Changing a nanobody against an Escherichia coli transposase family protein

The target is an Escherichia coli transposase family protein, possibly a single domain of it: MELKKLMEHISIIPDYRQAWKVEHKLSDILLLTICAVISGAEGWEDIEDLGETHLNFLKQYGDFENGIPVHDTIARVVAGAYTLL

The starting binder is a nanobody of 119 residues: QVQLQESGGGLVQAGGSLRLSCAASGISTSFQILAWYRQTPGKQRERIAIIVFGGPEFYVDSVKGRFTISRDDAKNTMYLQMNSLIPEDTAVYYCNLMEFFISGMLNFWGRGTQVTVSS

Modelled complex:
């Protein structure tokens, strides 16, 4: 229930990137980031590593058929989101 | 840079309520994770509640149903409503805000506010 509620909240955030250029949706990257931080991640590489370790769990809530984005992509997407607001 | 200031702590009898506030200034991002932590002497600081992007809240089992985290974006203030307090809730309570930058994730902390629950 908690993660479904989380996905409902983050899915309404507009993705500032061009859709045809992205491998992972903003909502999926935010799901990954939030779950990793709750699990104790302390940096972008930690988020990637925790995503890889818990990939099957994340697939229940987001589209990770292409695996986990590399940490540089996670950082650019999450940090870039605030520059459009 | 982000500065956090807690208030609302104090002495309260078991069964009572308190509302903690955390006023924030200097926020430069639109995506933050905010949390309340608490620490008792001799133990590590524990996260007890999180609020994400003005969205859902997550709680540890020991406070679920009794504590409520919320935020007021207009005031840049986060709250912790603490009901049905028990002596085991006695601790220093800290607010925490995490901001996300390309160079890394930064945590900001308040100085803490003491909550003491007497039996």
């Amino acid at each position: 229930m908690e993660l479904k509620k989380l996905m409902e909240h983050i899915s309404i955030i507009p993705d500032y990137r061009q859709a045809w250029k992205v491998e992972h949706k903003l909502s999926d990257i935010l799901l990954l980031t939030i779950c990793a931080v709750i699990s104790g991640a302390e940096g972008w590489e930690d988020i990637e590593d925790l995503g890889e370790t818990h990939l099957n769990f994340l697939k229940q809530y987001g589209d990770f058929e292409n695996g986990i984005p590399v940490h540089d992509t996670i950082a650019r997407v999450v940090a870039g989101a605030y520059t459009l607001l | 840079q982000v500065q956090l200031q807690e208030s609302g702590g104090g002495l309260v009898q078991a069964g009572g309520s308190l509302r903690l506030s955390c006023a924030a200034s200097g926020i430069s991002t639109s995506f933050q994770i905010l949390a309340w932590y608490r620490q008792t002497p001799g133990k590590q600081r524990e996260r007890i509640a999180i609020i994400v992007f003005g969205g859902p809240e997550f709680y540890v089992d020991s406070v679920k149903g009794r504590f409520t985290i919320s935020r007021d974006d207009a005031k840049n203030t986060m709250y912790l409503q603490m009901n049905s307090l028990i002596p085991e809730d006695t601790a220093v309570y800290y607010c925490n805000l995490m901001e996300f930058f390309i160079s890394g994730m930064l945590n900001f902390w308040g100085r803490g506010t003491q909550v003491t629950v007497s039996s």

The site is largely helical and hydrophobic. From the binder's CDR3 loop, F100 sits among target T33, V37, W44 and V78, with binder M98 and M105 packing nearby, while the backbones of binder F101 and I102 hydrogen-bond to target W44. CDR1 meets target L30, I34, V37, Y82 and L85, and CDR2 covers target K5, L6, H9, I34 and I38. Framework residue R47 hydrogen-bonds to the backbone of target I38.

All structures and binding outcomes here are computational predictions, not measured results. Residues are numbered sequentially along each chain, not by an antibody scheme. Each round is made from, and compared with, the best design so far, called the parent.

Round 1 makes F100I in CDR3, and the result is expected to be a weaker binder. The phenylalanine ring lies against target T33, V37, W44 and V78, whereas the isoleucine variant cannot be placed reliably. Both residues are hydrophobic, so this spot probably depends on the ring's reach or flat shape as well. The starting design remains the parent.

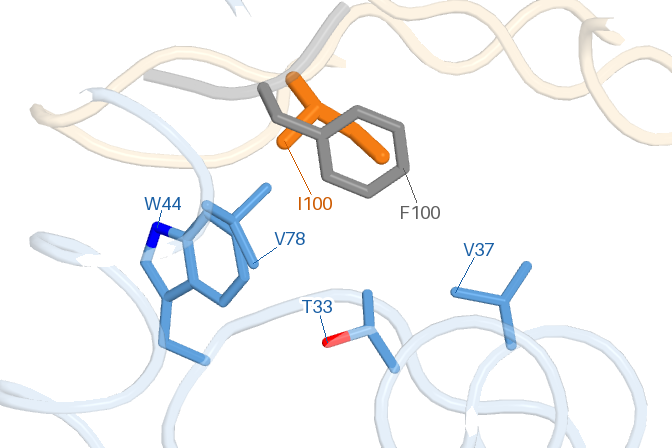
F100I beside target T33, V37, W44 and V78, with the old side chain gray, the new one orange and the target residues blue. These views use one predicted model apiece and draw its polar contacts as dashes; the text goes by what most predictions agree on, which may be fewer bonds.

Round 2, F53G/F100D, is expected to give a much weaker binder. Binder F53 in CDR2 has no lasting target contact, but F100D puts a short, charged side chain where the ring met nonpolar surface. No dependable binding position emerges. The cost of taking a carboxylate out of water is a plausible cause, although the glycine may contribute. Neither change is kept.

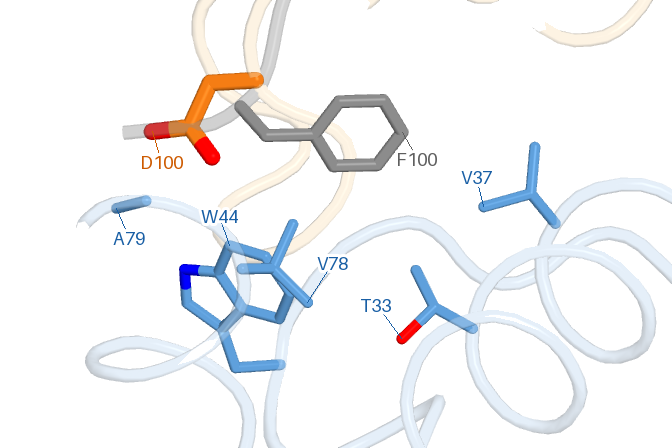
F100D overlaid on the parent's pose, among target T33, V37, W44, V78 and A79.

With S103D in round 3, the design is expected to bind about as well as the parent. Serine and aspartate at this CDR3 position both only graze target W44, which may be why a charge is tolerated. Elsewhere, binder F31 shifts from target L30 to Y82. The parent stays.

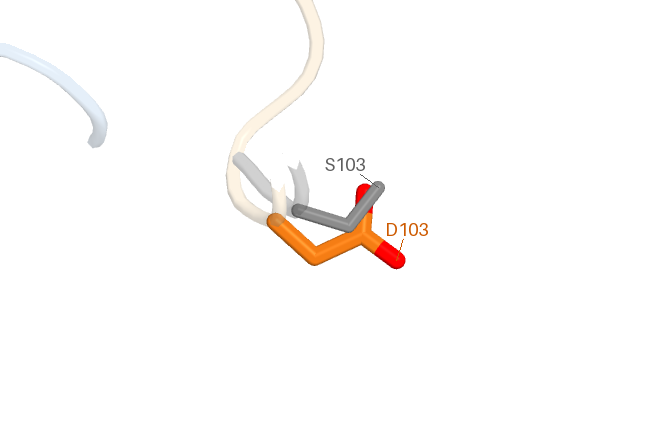
S103D, with no target residue near enough to be drawn.

Round 4 tries S30D in CDR1, and expected binding is essentially unchanged. Serine touches target Y82 and L85, while aspartate keeps only L85. Binder F31 again trades target L30 for Y82. The serine side chain seems dispensable, but the change brings no advantage and is dropped.

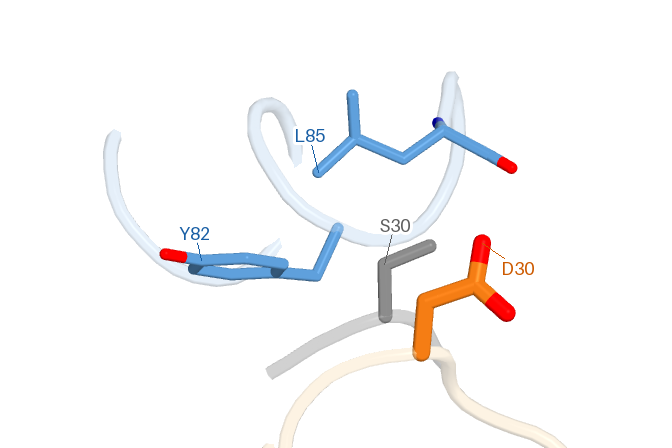
S30D next to target Y82 and L85.

Round 5 combines F53I/G104A and is expected to yield a stronger binder. Position 53 in CDR2 has no steady partner before or after, and position 104 in CDR3 just brushes target W44 either way. Binder F31 gains contact with target Y82, but the changed residues' own contacts do not explain the improvement. Both changes pass into the new parent.

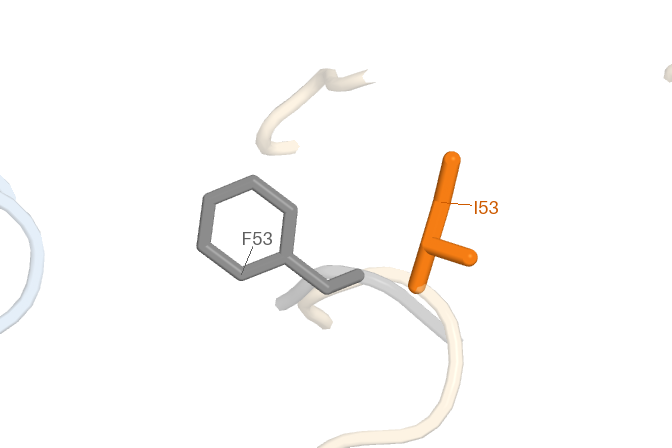
F53I with the old binder overlaid on the new pose, and no target residue close enough to draw.

From I53G/P56R/F101I in round 6, a much weaker binder is expected. In the parent, I53 makes no stable contact, P56 now only skims target E2, and F101 bonds to target W44 through its backbone. The variant has no trustworthy pose. Adding a glycine and removing a proline could loosen CDR2, but the three effects cannot be separated, and all three changes are discarded.

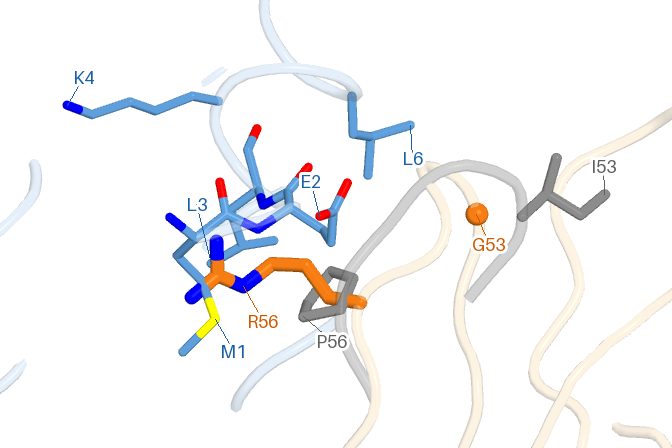
P56R and I53G overlaid on the parent's pose, near target M1, E2, L3, K4 and L6.

The round 7 variant, I33F/F101L, is expected to be a weaker binder. In CDR1, phenylalanine touches target I34 and V37 just as isoleucine does, and in CDR3, leucine preserves the backbone hydrogen bond to target W44. Binder F31 gains target V78, while binder I50 loses target I38. The larger ring may nudge the interface out of its fit, though such similar contacts leave the cause unclear. The parent is retained.

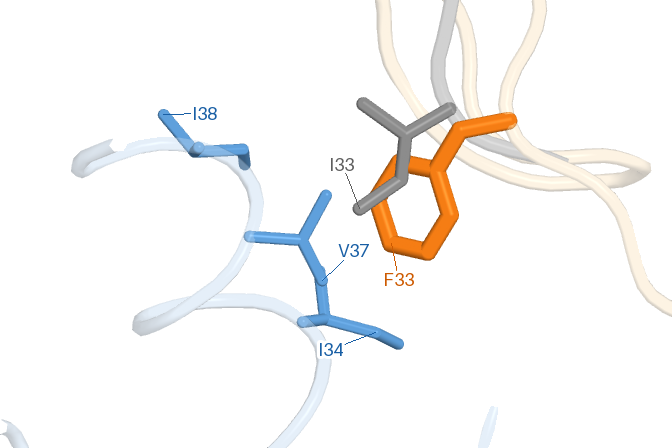
I33F against target I34, V37 and I38.

Round 8 introduces S30A/V52E/F58W, expected to make a far weaker binder. In this parent, S30 hydrogen-bonds to the backbone of target Y82, and CDR2 residues V52 and F58 rest on target I34 and I38, respectively. The variant's placement is uncertain. Alanine removes a hydroxyl, glutamate brings charge to a hydrophobic contact, and tryptophan adds bulk. Any of these could matter, and none is carried forward.

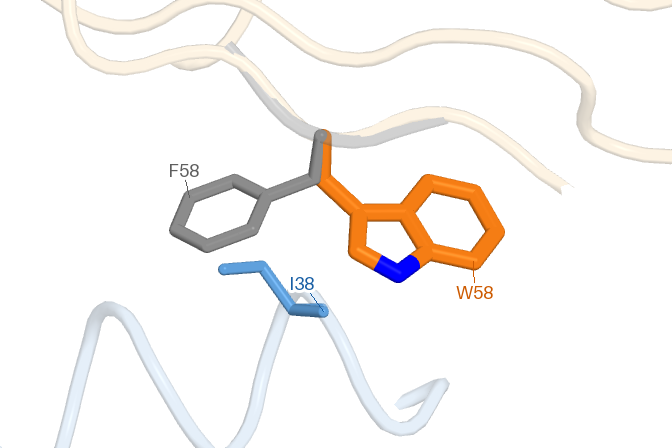
F58W overlaid on the parent's pose, beside target I38.

V52S/F58R, in round 9, is also expected to be a much weaker binder and is set aside. The CDR2 side chains covering target I34 and I38 both turn polar, and the model finds no convincing arrangement for the complex. Isoleucine side chains offer no hydrogen-bond partners, so serine and arginine are probably poor matches for this patch.

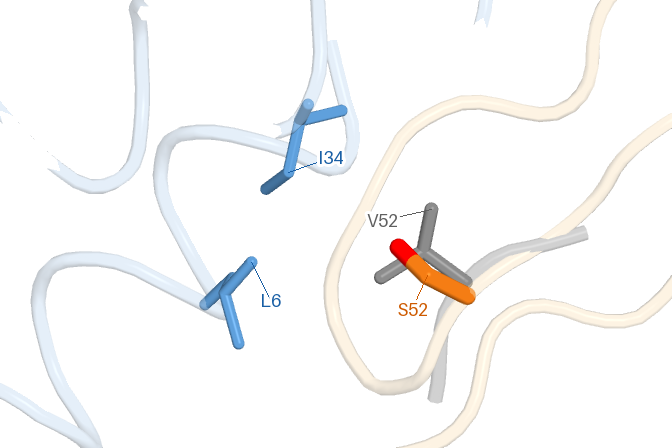
V52S overlaid on the parent's pose, with target L6 and I34.

Round 10 makes S30N/I33W, and the expectation is a far weaker binder. Asparagine loses serine's hydrogen bond to target Y82. Tryptophan reaches target T33 as well as I34 and V37, but binder F100 loses target T33 and V37, and binder F31 loses target I34. The large indole appears to gain its contact by crowding out its neighbours, although the lost hydrogen bond may also count. The parent stands.

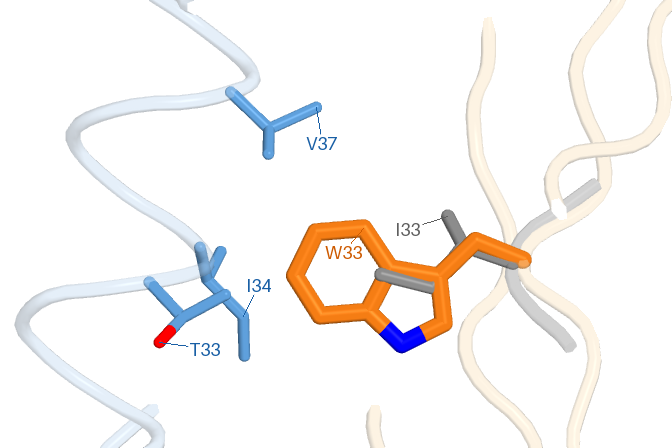
I33W with the old binder overlaid on the new pose, beside target T33, I34 and V37.

In round 11, T29P/P56F/I102E is expected to produce a stronger binder. In CDR1, proline settles against target Y82, which threonine only grazed. In CDR2, phenylalanine spreads over target E2, K5, L6 and H9, where proline scarcely reached E2. In CDR3, glutamate keeps the backbone bond to target W44 and moves from target A79 to A75 and R76, whose positive charge should suit it. Meanwhile binder I53 picks up target L85, and binder F31 exchanges target I34 and Y82 for V78. Broader packing and charge pairing may both help, but no single change can take the credit. This becomes the parent.

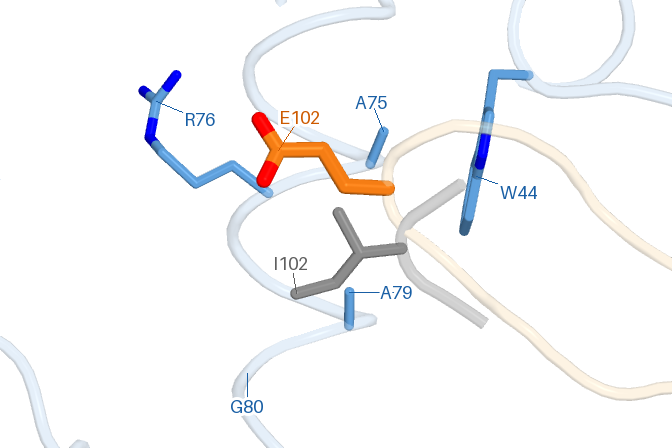
I102E among target W44, A75, R76, A79 and G80.

Round 12 tests N107R in CDR3, expected to be neither a stronger nor a weaker binder. Asparagine has no regular partner, whereas arginine hydrogen-bonds to the backbone of target A41. That bond may only repay the cost of displacing water and restraining a flexible side chain. The change is not adopted.

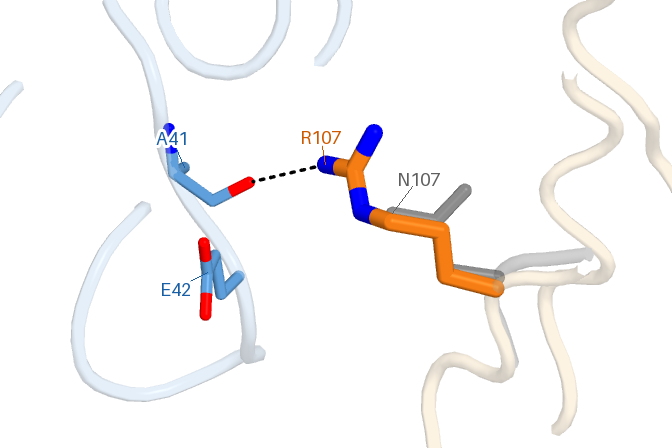
N107R near target A41 and E42.

Round 13 pairs I53L/F58R in CDR2, and a much weaker binder is expected. The parent's I53 lies against target L85 and its F58 against target E2, but the variant cannot be positioned with confidence. Arginine might look like a good partner for that glutamate, yet both designs containing F58R fare badly. That makes it the likelier culprit, although it is never tested alone. The parent is unchanged.

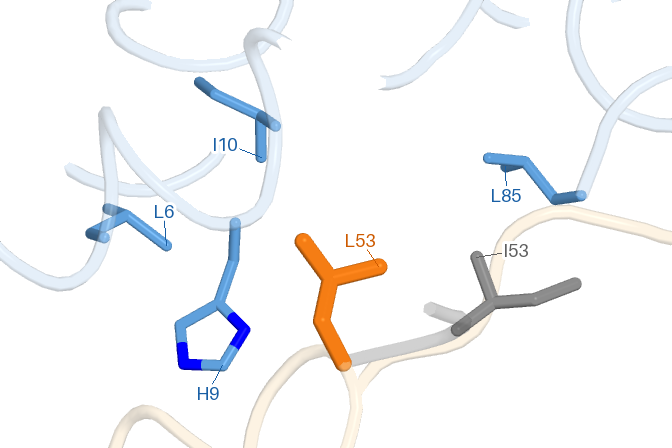
I53L with target L6, H9, I10 and L85.

With I33R/F56Y, round 14 is expected to give a far weaker binder. The parent's I33 covers target I34 and V37, and its F56 lies along target E2, K5, L6 and H9. No reliable pose remains after the changes. A long, charged arginine on that nonpolar patch seems more disruptive than tyrosine's added hydroxyl, though the pair leaves this unproven. Both are dropped.

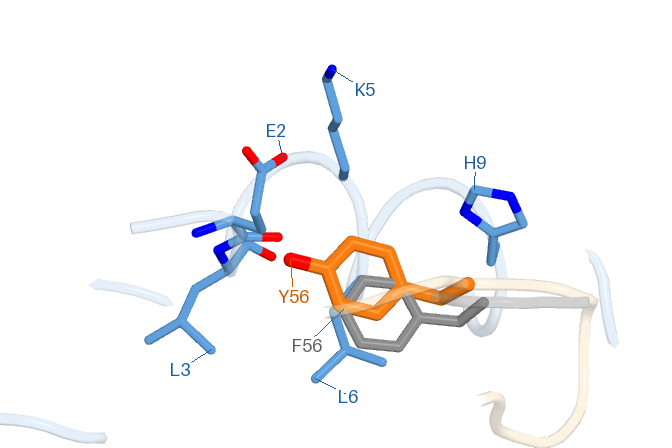
F56Y overlaid on the parent's pose, along target E2, L3, K5, L6 and H9.

Round 15 makes the single CDR2 change G54R, which is expected to give a stronger binder. Glycine lightly touches target H9, and arginine adds only a glancing contact with target L85. Elsewhere, binder F31 leaves target L30 and gains Y82 and L85, binder V52 replaces binder I50 on target I38, and binder F100 loses target V78. The gain belongs to this change, but it may work by resettling the loops more than through direct contact. R54 joins the parent.

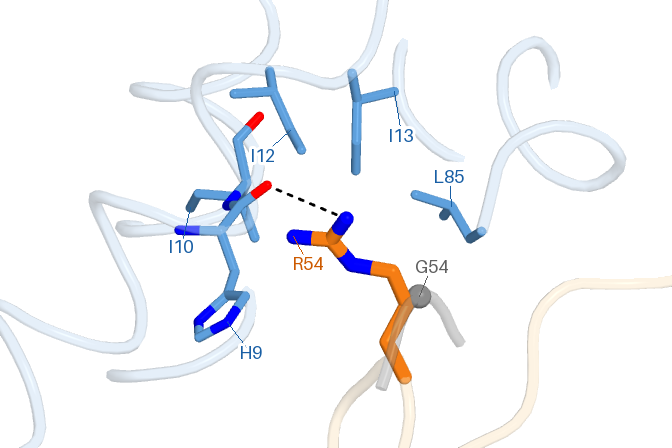
G54R near target H9, I10, I12, I13 and L85.

For F31I/R54K in round 16, the expected result is a much weaker binder. Isoleucine in CDR1 meets the same target residues as phenylalanine, V78, Y82 and L85, while lysine loses arginine's faint contacts with target H9 and L85. Binder R47 gains a hydrogen bond to the backbone of target V37. These differences hardly explain so large a drop, though a smaller side chain can touch the same partners while filling the space less well. The parent is kept.

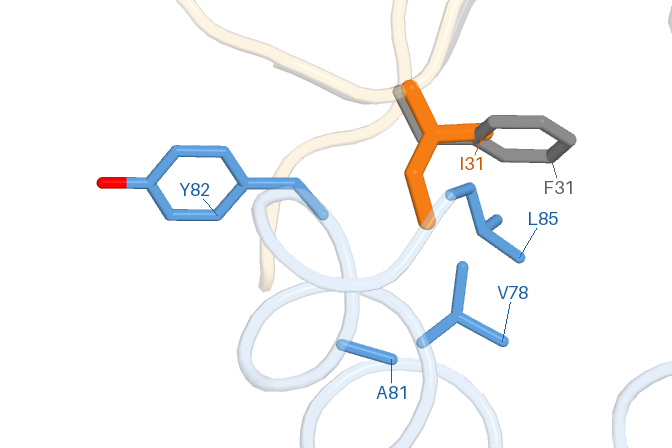
F31I among target V78, A81, Y82 and L85.

Round 17 brings S30R/F58E/A104L, expected to be a far weaker binder. Binder S30 and A104 only brush target Y82 and W44, respectively, while binder F58 contacts target E2 and I38. The variant lacks a dependable pose. Glutamate at 58 would face both a like charge and a hydrophobic side chain, and the added bulk at the other positions could also interfere. None of the changes is retained.

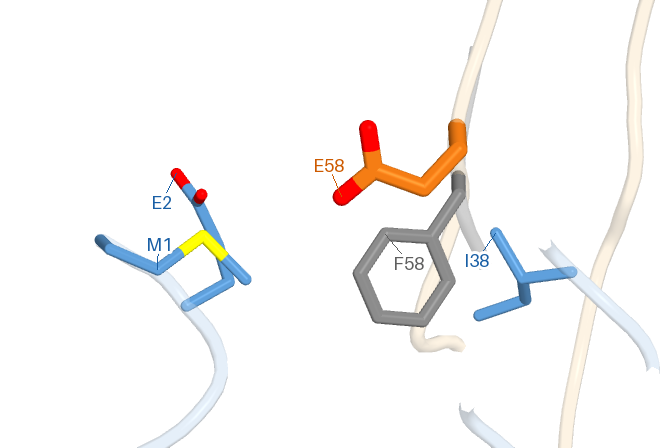
F58E beside target M1, E2 and I38.

In round 18, F56L/F58L is expected to make a stronger binder. Binder L56 keeps the ring's contacts with target K5, L6 and H9, and binder L58 stays on target E2, though both it and binder V52 lose target I38. A new hydrogen bond joins the backbones of binder R54 and target L85. Smaller side chains that remain hydrophobic may let CDR2 seat more comfortably. Both changes are kept.

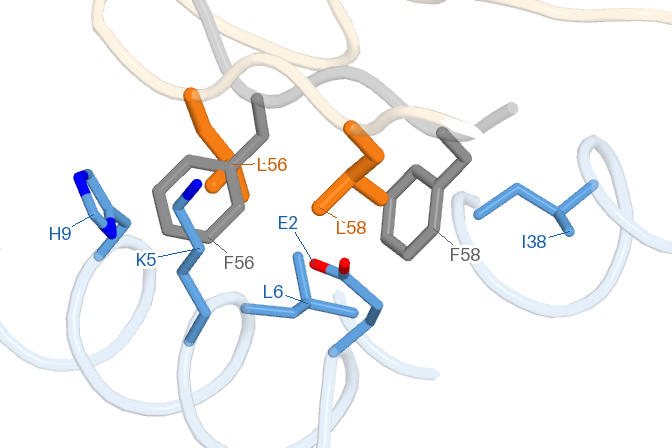
F56L and F58L with target E2, K5, L6, H9 and I38.

The round 18 design is the best overall and is expected to be a much stronger binder than the start, with a confidently modelled interface. It carries T29P/F53I/G54R/P56L/F58L/I102E/G104A.

Its sequence is: QVQLQESGGGLVQAGGSLRLSCAASGISPSFQILAWYRQTPGKQRERIAIIVIRGLELYVDSVKGRFTISRDDAKNTMYLQMNSLIPEDTAVYYCNLMEFFESAMLNFWGRGTQVTVSS

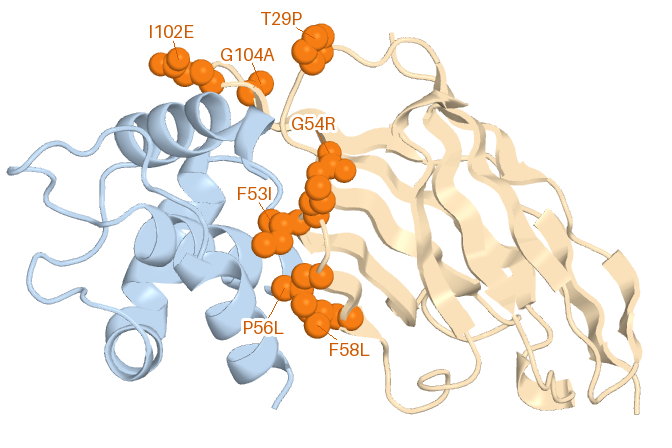
The whole final complex, with the target pale blue, the binder pale orange and side chains that differ from the start as orange spheres.

Against this target, the predictions favor a closely fitted hydrophobic centre. Binder position 100 does best with phenylalanine against target V37 and W44, flanked by binder M98 on target V37 and binder M105 on target E42, G43, W44 and I47. Modest aliphatic residues, binder I33 and V52, cover target V37 and I34. Toward the target's C terminus, the favored design places P29 on target Y82 and the F31 ring on target V78, Y82 and L85. In CDR2 it has I53 against target H9 and L85, and leucines at 56 and 58 along the target's N-terminal helix.

Around that centre, the predictions favor backbone hydrogen bonds and matched charges. The backbones of binder R54, G55, E57 and F101 bond to target L85, H9, K5 and W44, respectively, and binder R47 bonds to the backbone of target I38. Salt bridges join binder E102 to target R76 and framework K64 to target E2. Arginine is preferred to glycine at binder position 54, while S30D, S103D and N107R make little predicted difference.

The predictions argue against removing the rings at binder positions 31 and 100, enlarging 33, making 52 polar, or putting a charge at 33, 58 or 100. Of these cautions, only the loss of the ring at 100 rests on an isolated change, and the rest are inferred from changes made together.